Nanobody variants against the quinol monooxygenase YgiN

The target is the quinol monooxygenase YgiN from Micrococcales: MTVALYAEFTATPGNLERVRTLIDEFAGVVRAEPGNIRFDAHSVEAHPASIFVYELYRDPAAFEAHLAAPAGAVFNRALTDLVEGGGSTLTMLAPVSISL

The starting binder is a nanobody, numbered sequentially along its chain: QVQLQESGGGLVQPGGSLRLSCAASGGTFSKIAMSWVRQAPGEGREWVSSISASGSATFYADSVKGRFTIARDNVKNTLYLLMDSLKSDDTAVYYCAKWYLDENGRLREHWGQGTQVTVSS

Predicted starting complex, target first:
């Protein structure tokens, strides 16, 4: 059973470009994980400082491995000083209508 | 809310071995990834090793690969670091740490108190 979720975070004033650079670099690392299927980061058009990331993993073990990987700790610590609330928010998803 | 307490540090000769333990209480130990991080005097914190919630995935810093082994016991709620072939460069305070989702779904990091490891030359 695949694992789907989205992450959200909002750059504080003056930090959008640093946040964009960080998520772009992190996405490359995540996409190299054997169990990652998707890692797609978007900004919210009406609120460009707000980032939304859709993530899809092959199975629960793949997602566990993702959460344990050191690159995520590096990324999340870097976000602490750059985003509202000091971190990202994760929301787990259940399928309703998907094309897989 | 999850409390973390490290133990097992001490003084050891180069080439020696130690096993660090991290006892977790409160919260749900078996559902969180865990890591070891160390800090030498006058240095920043250095990530050492991480393990997934189930223990099925492990990761090591290049500086410790082949010498250190991370493990967890989800029945006893305990994280371990088995350290072999210790070198003077391994001298540091070792912390266990976790990432967790708070009640609002936000990722947070929590640290233990640390245990001193000293490798005398």
């Amino acid at each position: 059973m695949t694992v789907a979720l989205y992450a959200e975070f909002t750059a504080t004033p003056g930090n959008l470009e640093r946040v964009r650079t960080l998520i772009d670099e992190f996405a490359g690392v995540v996409r190299a994980e054997p169990g990652n299927i998707r890692f797609d980061a978007h900004s919210v058009e009406a609120h460009p400082a707000s980032i939304f990331v859709y993530e899809l993993y092959r199975d629960p073990a793949a997602f566990e491995a993702h959460l344990a990987a050191p690159a995520g700790a590096v990324f999340n610590r870097a976000l602490t000083d750059l985003v509202e609330g000091g971190g990202s928010t994760l929301t787990m998803l259940a399928p309703v209508s998907i094309s897989l | 809310q999850v409390q973390l307490q490290e133990s097992g540090g001490g003084l050891v000769q180069p080439g020696g071995s130690l096993r660090l333990s991290c006892a977790a209480s409160g919260g749900t130990f078996s559902k969180i990834a865990m890591s070891w991080v160390r800090q030498a005097p006058g240095e920043g914190r250095e990530w050492v090793s991480s393990i997934s919630a189930s223990g099925s995935a492990t990761f090591y810093a290049d500086s410790v690969k082949g010498r250190f082994t991370i493990a967890r016991d989800n029945v006893k709620n305990t994280l371990y670091l088995l350290m072999d072939s210790l070198k003077s460069d391994d001298t540091a305070v070792y912390y266990c740490a976790k990432w967790y989702l708070d009640e609002n779904g936000r990722l947070r990091e929590h640290w233990g108190q640390g245990t001193q490891v000293t490798v005398s030359s």

Nothing here is measured in an experiment; all structures and effects on binding are computed predictions.

The first design changes the binder's tryptophan 99 to tyrosine. This CDR3 tryptophan rests against Ala73, Asn76 and Arg77 on a target helix. The mutation is predicted to weaken binding and is dropped. No reliable bound structure emerges, but the smaller ring may cover the helix less well.

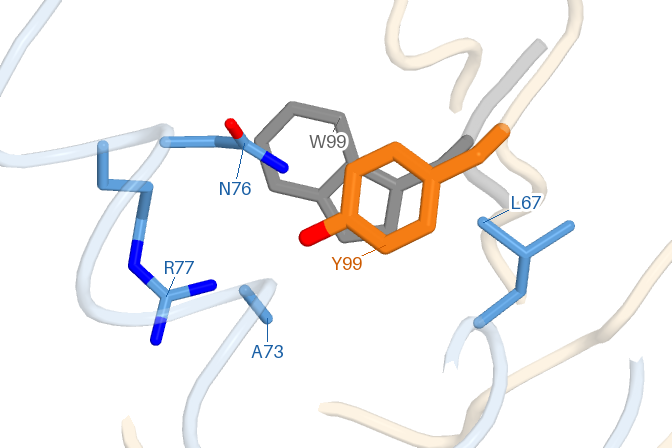
Tryptophan 99 to tyrosine, with the old side chain in gray, the new one in orange, and target Leu67, Ala73, Asn76 and Arg77 in blue. The close-ups each come from a single predicted structure, whose polar contacts are dashed; a bond that most other predictions lack is treated as absent in the text.

The next design mutates glycine 105 to serine in CDR3, where the glycine forms a backbone hydrogen bond with Leu90 on a target strand. It ranks higher and becomes the best design so far. Serine keeps that bond, and the neighboring binder Arg106 now touches target Thr89. Being less flexible than glycine, serine may steady the loop.

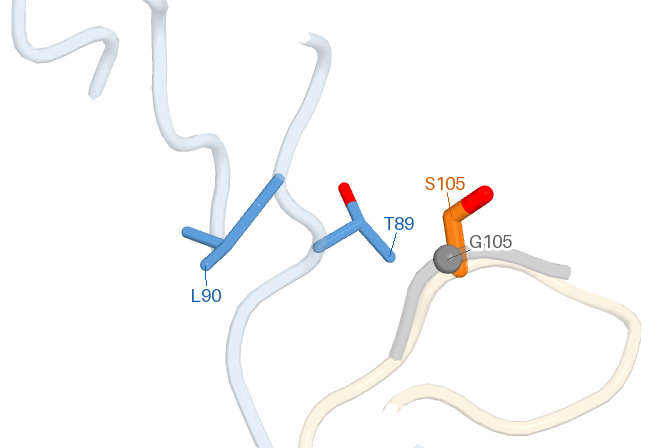
Glycine 105 to serine, beside target Thr89 and Leu90.

Two mutations are then added together, alanine 33 to valine in CDR1 and leucine 107 to tryptophan in CDR3. The alanine touches target Ala68, and the leucine pairs its backbone with that of target Ser88. The combination is predicted to stabilize the complex, and both mutations are carried forward. Val33 additionally reaches target Leu67, while Trp107 keeps the backbone bond and lies against target Leu67, Asn76 and Leu90. Elsewhere, binder Ser52 gains a hydrogen bond to target Glu64, and binder Arg106 loses one to target Glu84. The larger nonpolar side chains probably fill the interface better, though this design cannot separate their contributions.

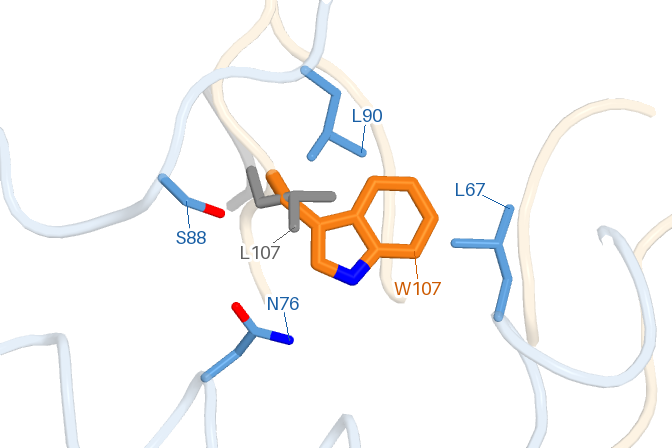
Leucine 107 to tryptophan, among target Leu67, Asn76, Ser88 and Leu90.

Another design combines isoleucine 51 to tyrosine in CDR2 with glutamate 109 to tyrosine in CDR3. The isoleucine only grazes target Ala68, whereas the glutamate forms a salt bridge with target Arg77. The predicted effect is strongly negative, and neither mutation is kept. The binder cannot be placed with confidence. Losing the charge pair is a plausible cause, but so is the added bulk at position 51.

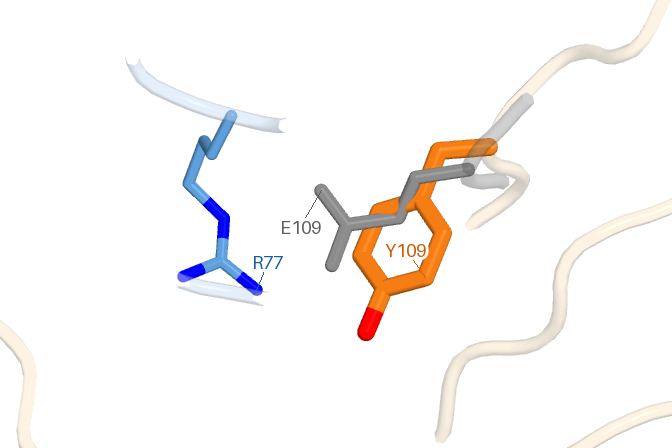
Glutamate 109 to tyrosine, laid onto the earlier design's pose near target Arg77.

Next, serine 105 to glycine is paired with glutamate 109 to isoleucine. The serine bonds to the backbone of target Leu90, and the glutamate pairs with target Arg77. This design ranks far lower than the best design so far and is set aside. Its binding geometry is uncertain. Glycine undoes an earlier gain and isoleucine cannot form a salt bridge, so both may contribute.

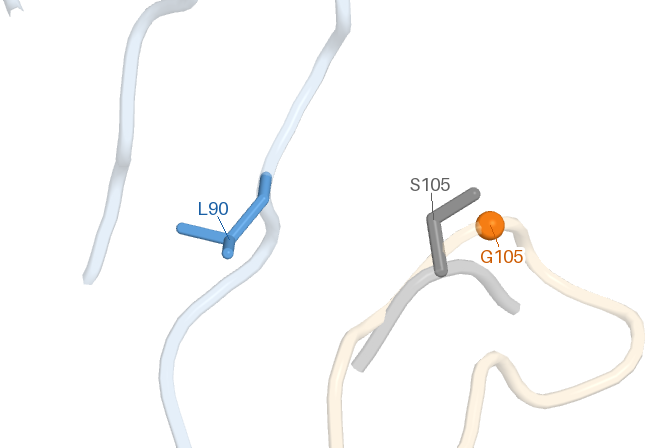
Serine 105 to glycine, next to target Leu90.

Mutating tryptophan 99 to methionine replaces the ring that, in the best design so far, contacts target Ala73 and Asn76. The change is predicted to destabilize the complex, so tryptophan stays. Methionine only brushes target Leu67 and Ala73, although binder Arg106 gains a hydrogen bond to the backbone of target Gly85. Together with the tyrosine result, this suggests that the helix is best covered by a broad ring.

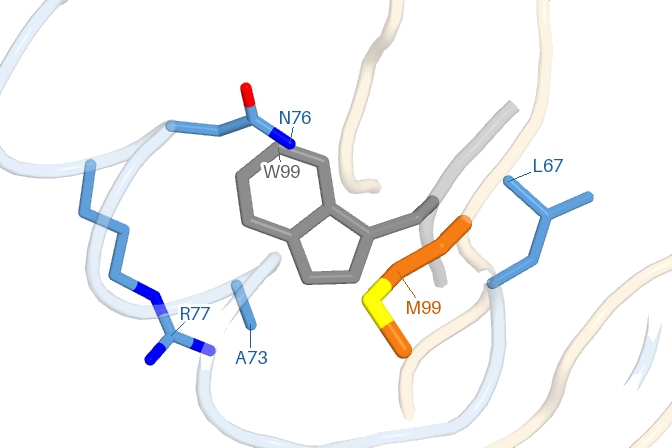
Tryptophan 99 to methionine, with target Leu67, Ala73, Asn76 and Arg77.

The following design changes arginine 106 to glycine. This CDR3 arginine lies along target Gly85, Gly87 and Thr89 and hydrogen bonds to the Gly87 backbone. Binding is predicted to weaken greatly, and the mutation is discarded. There is no dependable pose to inspect, but glycine presumably gives up the side chain's hold on the target loop and loosens CDR3.

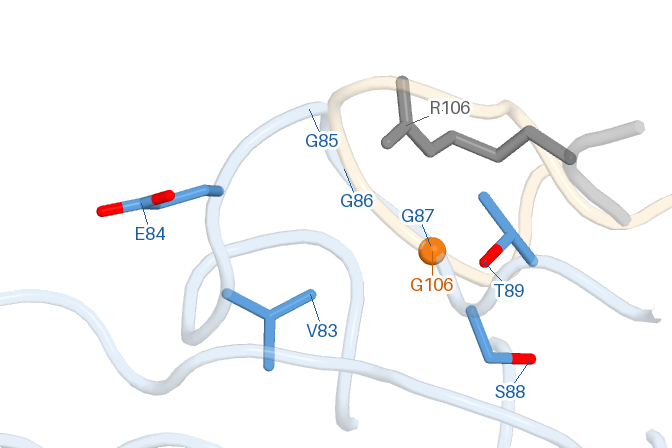
Arginine 106 to glycine, laid onto the earlier design's pose beside target Val83 through Thr89.

Serine 105 to valine alters the residue whose backbone pairs with target Leu90. The design ranks far lower, and serine is retained. With no trustworthy structure, the reason is tentative: valine branches close to the backbone and may resist the shape that this loop needs.

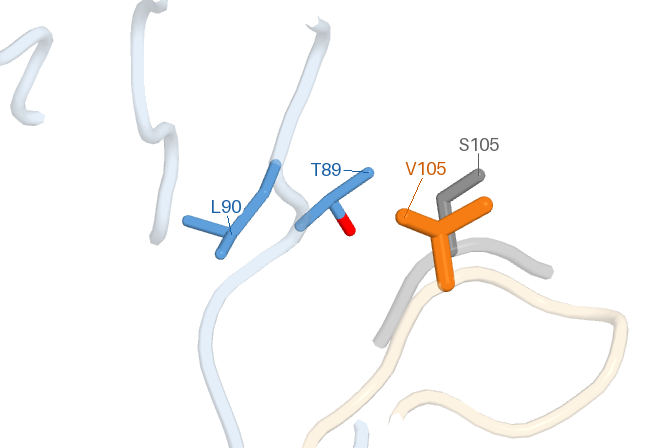
Serine 105 to valine, near target Thr89 and Leu90.

In CDR1, isoleucine 32 to alanine shortens a residue that has no consistent contact with the target. The predicted effect is positive, making this the best design so far. Alanine has no consistent contact either, so the contacts do not explain the gain.

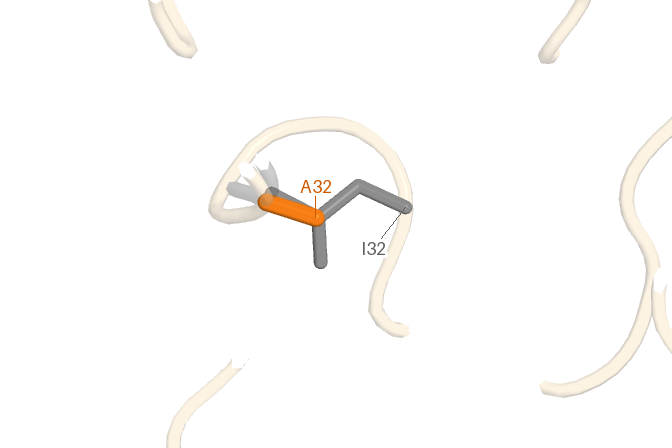
Isoleucine 32 to alanine, with no target residue close enough to be drawn.

With Ala32 in place, glutamate 109 to aspartate shortens the partner of target Arg77. Predicted binding is essentially unchanged, and glutamate stays. Aspartate preserves the salt bridge, while binder Arg106 loses contact with target Thr89. The negative charge seems to matter more here than the exact length of the side chain.

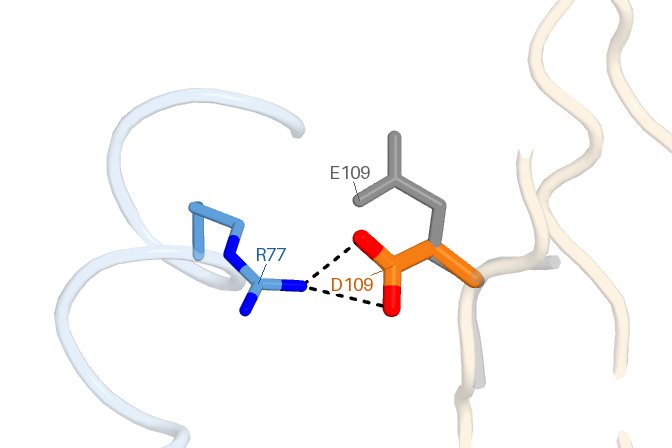
Glutamate 109 to aspartate, with target Arg77.

The next design joins valine 33 to leucine with serine 105 to glutamine. The valine sits against target Leu67 and Ala68, and the serine bonds to the backbone of target Leu90. The pair is predicted to destabilize the complex severely and is not adopted. Yet all these contacts persist, and Gln105 even adds a hydrogen bond to the Leu90 backbone. The contacts do not account for the loss, and neither mutation can be singled out.

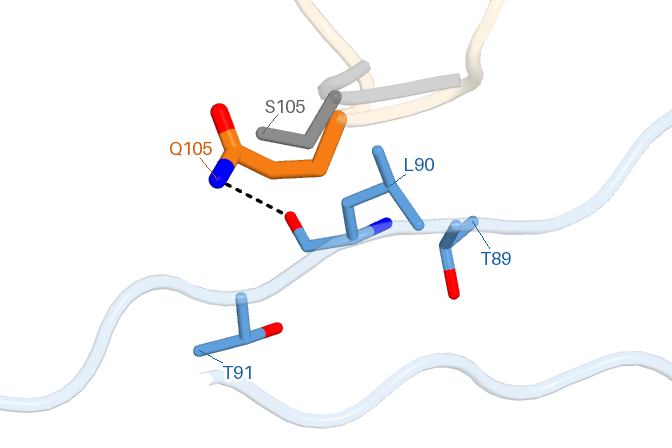
Serine 105 to glutamine, alongside target Thr89, Leu90 and Thr91.

Serine 105 to asparagine puts another polar residue at the position that pairs with target Leu90. This design ranks about level with the best design so far, which keeps its serine. Asparagine makes the same backbone bond. Both residues are small and common in turns, which may explain why they suit this loop better than valine while restraining it more than glycine.

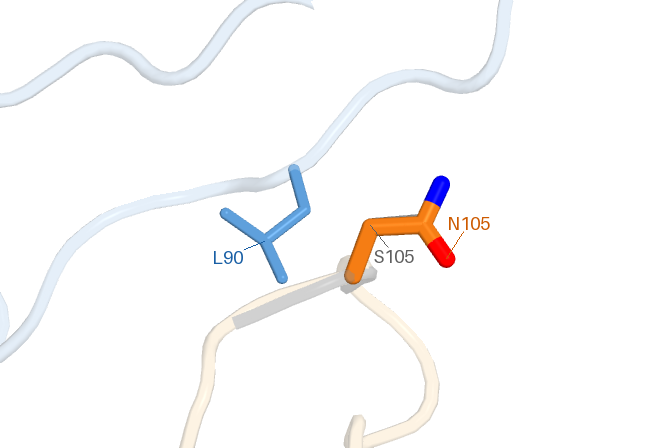
Serine 105 to asparagine, beside target Leu90.

Tryptophan 99 to arginine is then combined with tryptophan 107 to methionine. The first ring covers target Ala73, Asn76 and Arg77, and the second meets target Leu67, Asn76 and Leu90. The predicted effect is negative, so both tryptophans remain. Arg99 touches target Ala73 and hydrogen bonds to the backbone of target Leu67, while Met107 retains only the backbone bond to target Ser88. The new polar contact probably cannot repay the packing lost across the two sites.

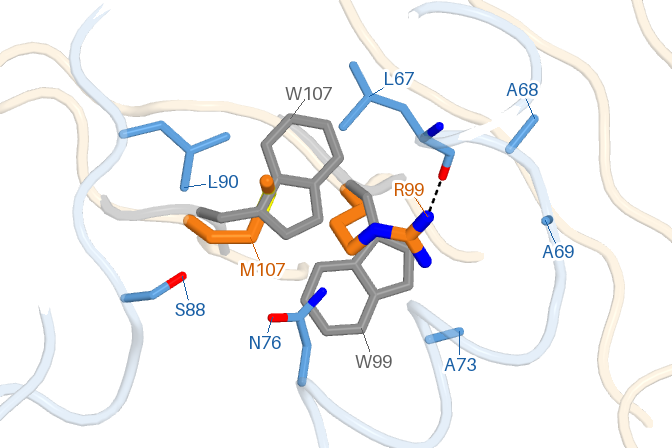
Tryptophan 99 to arginine and tryptophan 107 to methionine, with target residues including Leu67, Ala73, Asn76, Ser88 and Leu90.

Arginine 106 to glycine comes up again, now in the design carrying Ala32. Here the arginine bonds to the backbones of target Glu84 and Gly87 and lies against Gly85, Gly87 and Thr89. The variant ranks far lower and is dropped. Once more no reliable pose is found, supporting the idea that arginine, a rich hydrogen bond donor, anchors CDR3 to the exposed backbone of this glycine-rich target loop.

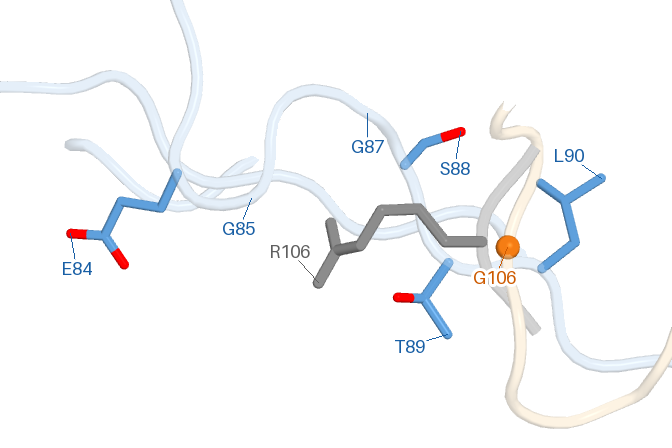
Arginine 106 to glycine, with target Glu84, Gly85 and Gly87 through Leu90.

Valine 33 to alanine restores the starting residue at a site touching target Leu67 and Ala68. The predicted effect is about neutral, and valine is kept. Alanine reaches only Ala68. Binder Ser52 and Ser56 lose their hydrogen bonds to target Glu64, binder Ser50 gains one to the Ala68 backbone, and binder Trp99 trades target Asn76 for Ala68 and Pro70. These shifts may offset one another, and the result suggests that Trp107 supplied most of the gain when it arrived with Val33.

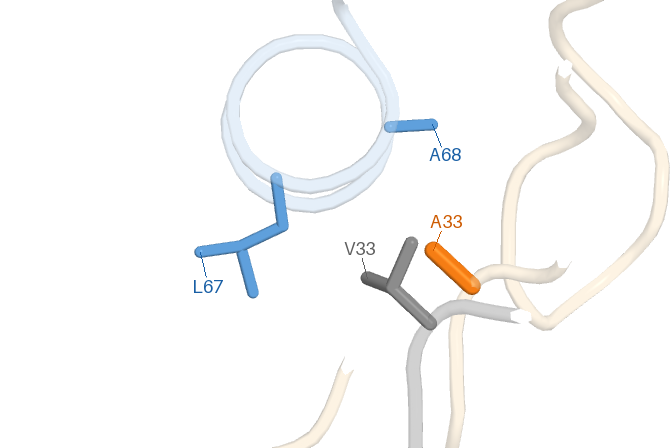
Valine 33 to alanine, near target Leu67 and Ala68.

Tryptophan 107 to tyrosine changes the ring that contacts target Leu67, Asn76 and Leu90. The mutation is predicted to weaken binding and is not kept. Tyrosine retains the backbone bond to target Ser88 and the contact with Leu90 but misses Leu67 and Asn76, and binder Phe59 loses touch with target Ala65. A single ring appears too small to span the target's strand and helices.

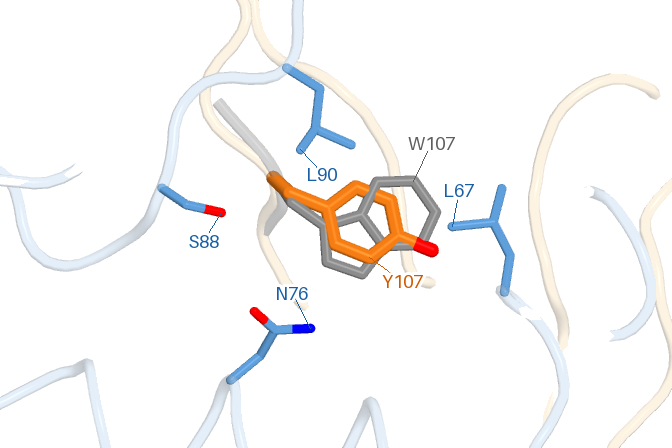
Tryptophan 107 to tyrosine, among target Leu67, Asn76, Ser88 and Leu90.

The best design overall carries isoleucine 32 to alanine, alanine 33 to valine, glycine 105 to serine and leucine 107 to tryptophan. It ranks far higher than the start, and its interface is predicted with confidence.

Its sequence is: QVQLQESGGGLVQPGGSLRLSCAASGGTFSKAVMSWVRQAPGEGREWVSSISASGSATFYADSVKGRFTIARDNVKNTLYLLMDSLKSDDTAVYYCAKWYLDENSRWREHWGQGTQVTVSS

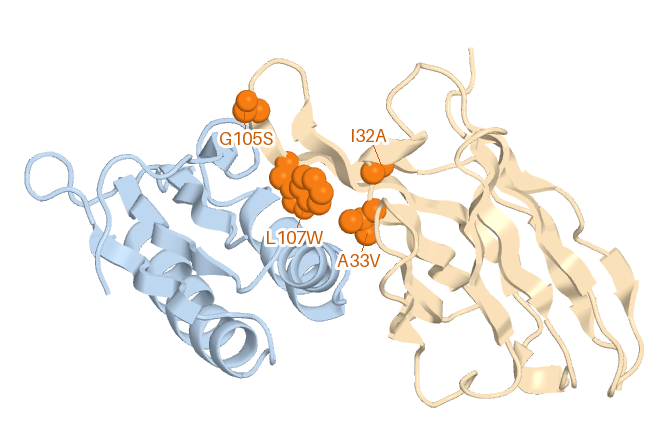
The whole final complex, with the target in pale blue, the binder in pale orange and the side chains that differ from the start as orange spheres.

Against YgiN, the predictions favor a binder whose CDR3 combines broad aromatic packing with polar anchors. Tryptophan is preferred at position 99, over the target helix bearing Ala73, Asn76 and Arg77, and at 107, between target Leu67, Asn76 and Leu90. Arginine at 106 suits the target loop from Glu84 to Gly87, and either acidic residue at 109 pairs with target Arg77. Position 105 does best with serine or asparagine, its backbone bonded to target Leu90.

In CDR1, the predictions favor alanine over isoleucine at 32 and accept alanine or valine at 33. The modelled interface also places binder Trp47 and Phe59 against target Pro70, and CDR2 serines around target Glu64, though no mutation tests them. The changes to avoid, by these predictions, are replacing either CDR3 tryptophan with something smaller, stripping the side chain from 106 and putting valine at 105. Removing the charge at 109 and enlarging 33 and 105 together also look unfavorable, but that evidence comes only from paired mutations.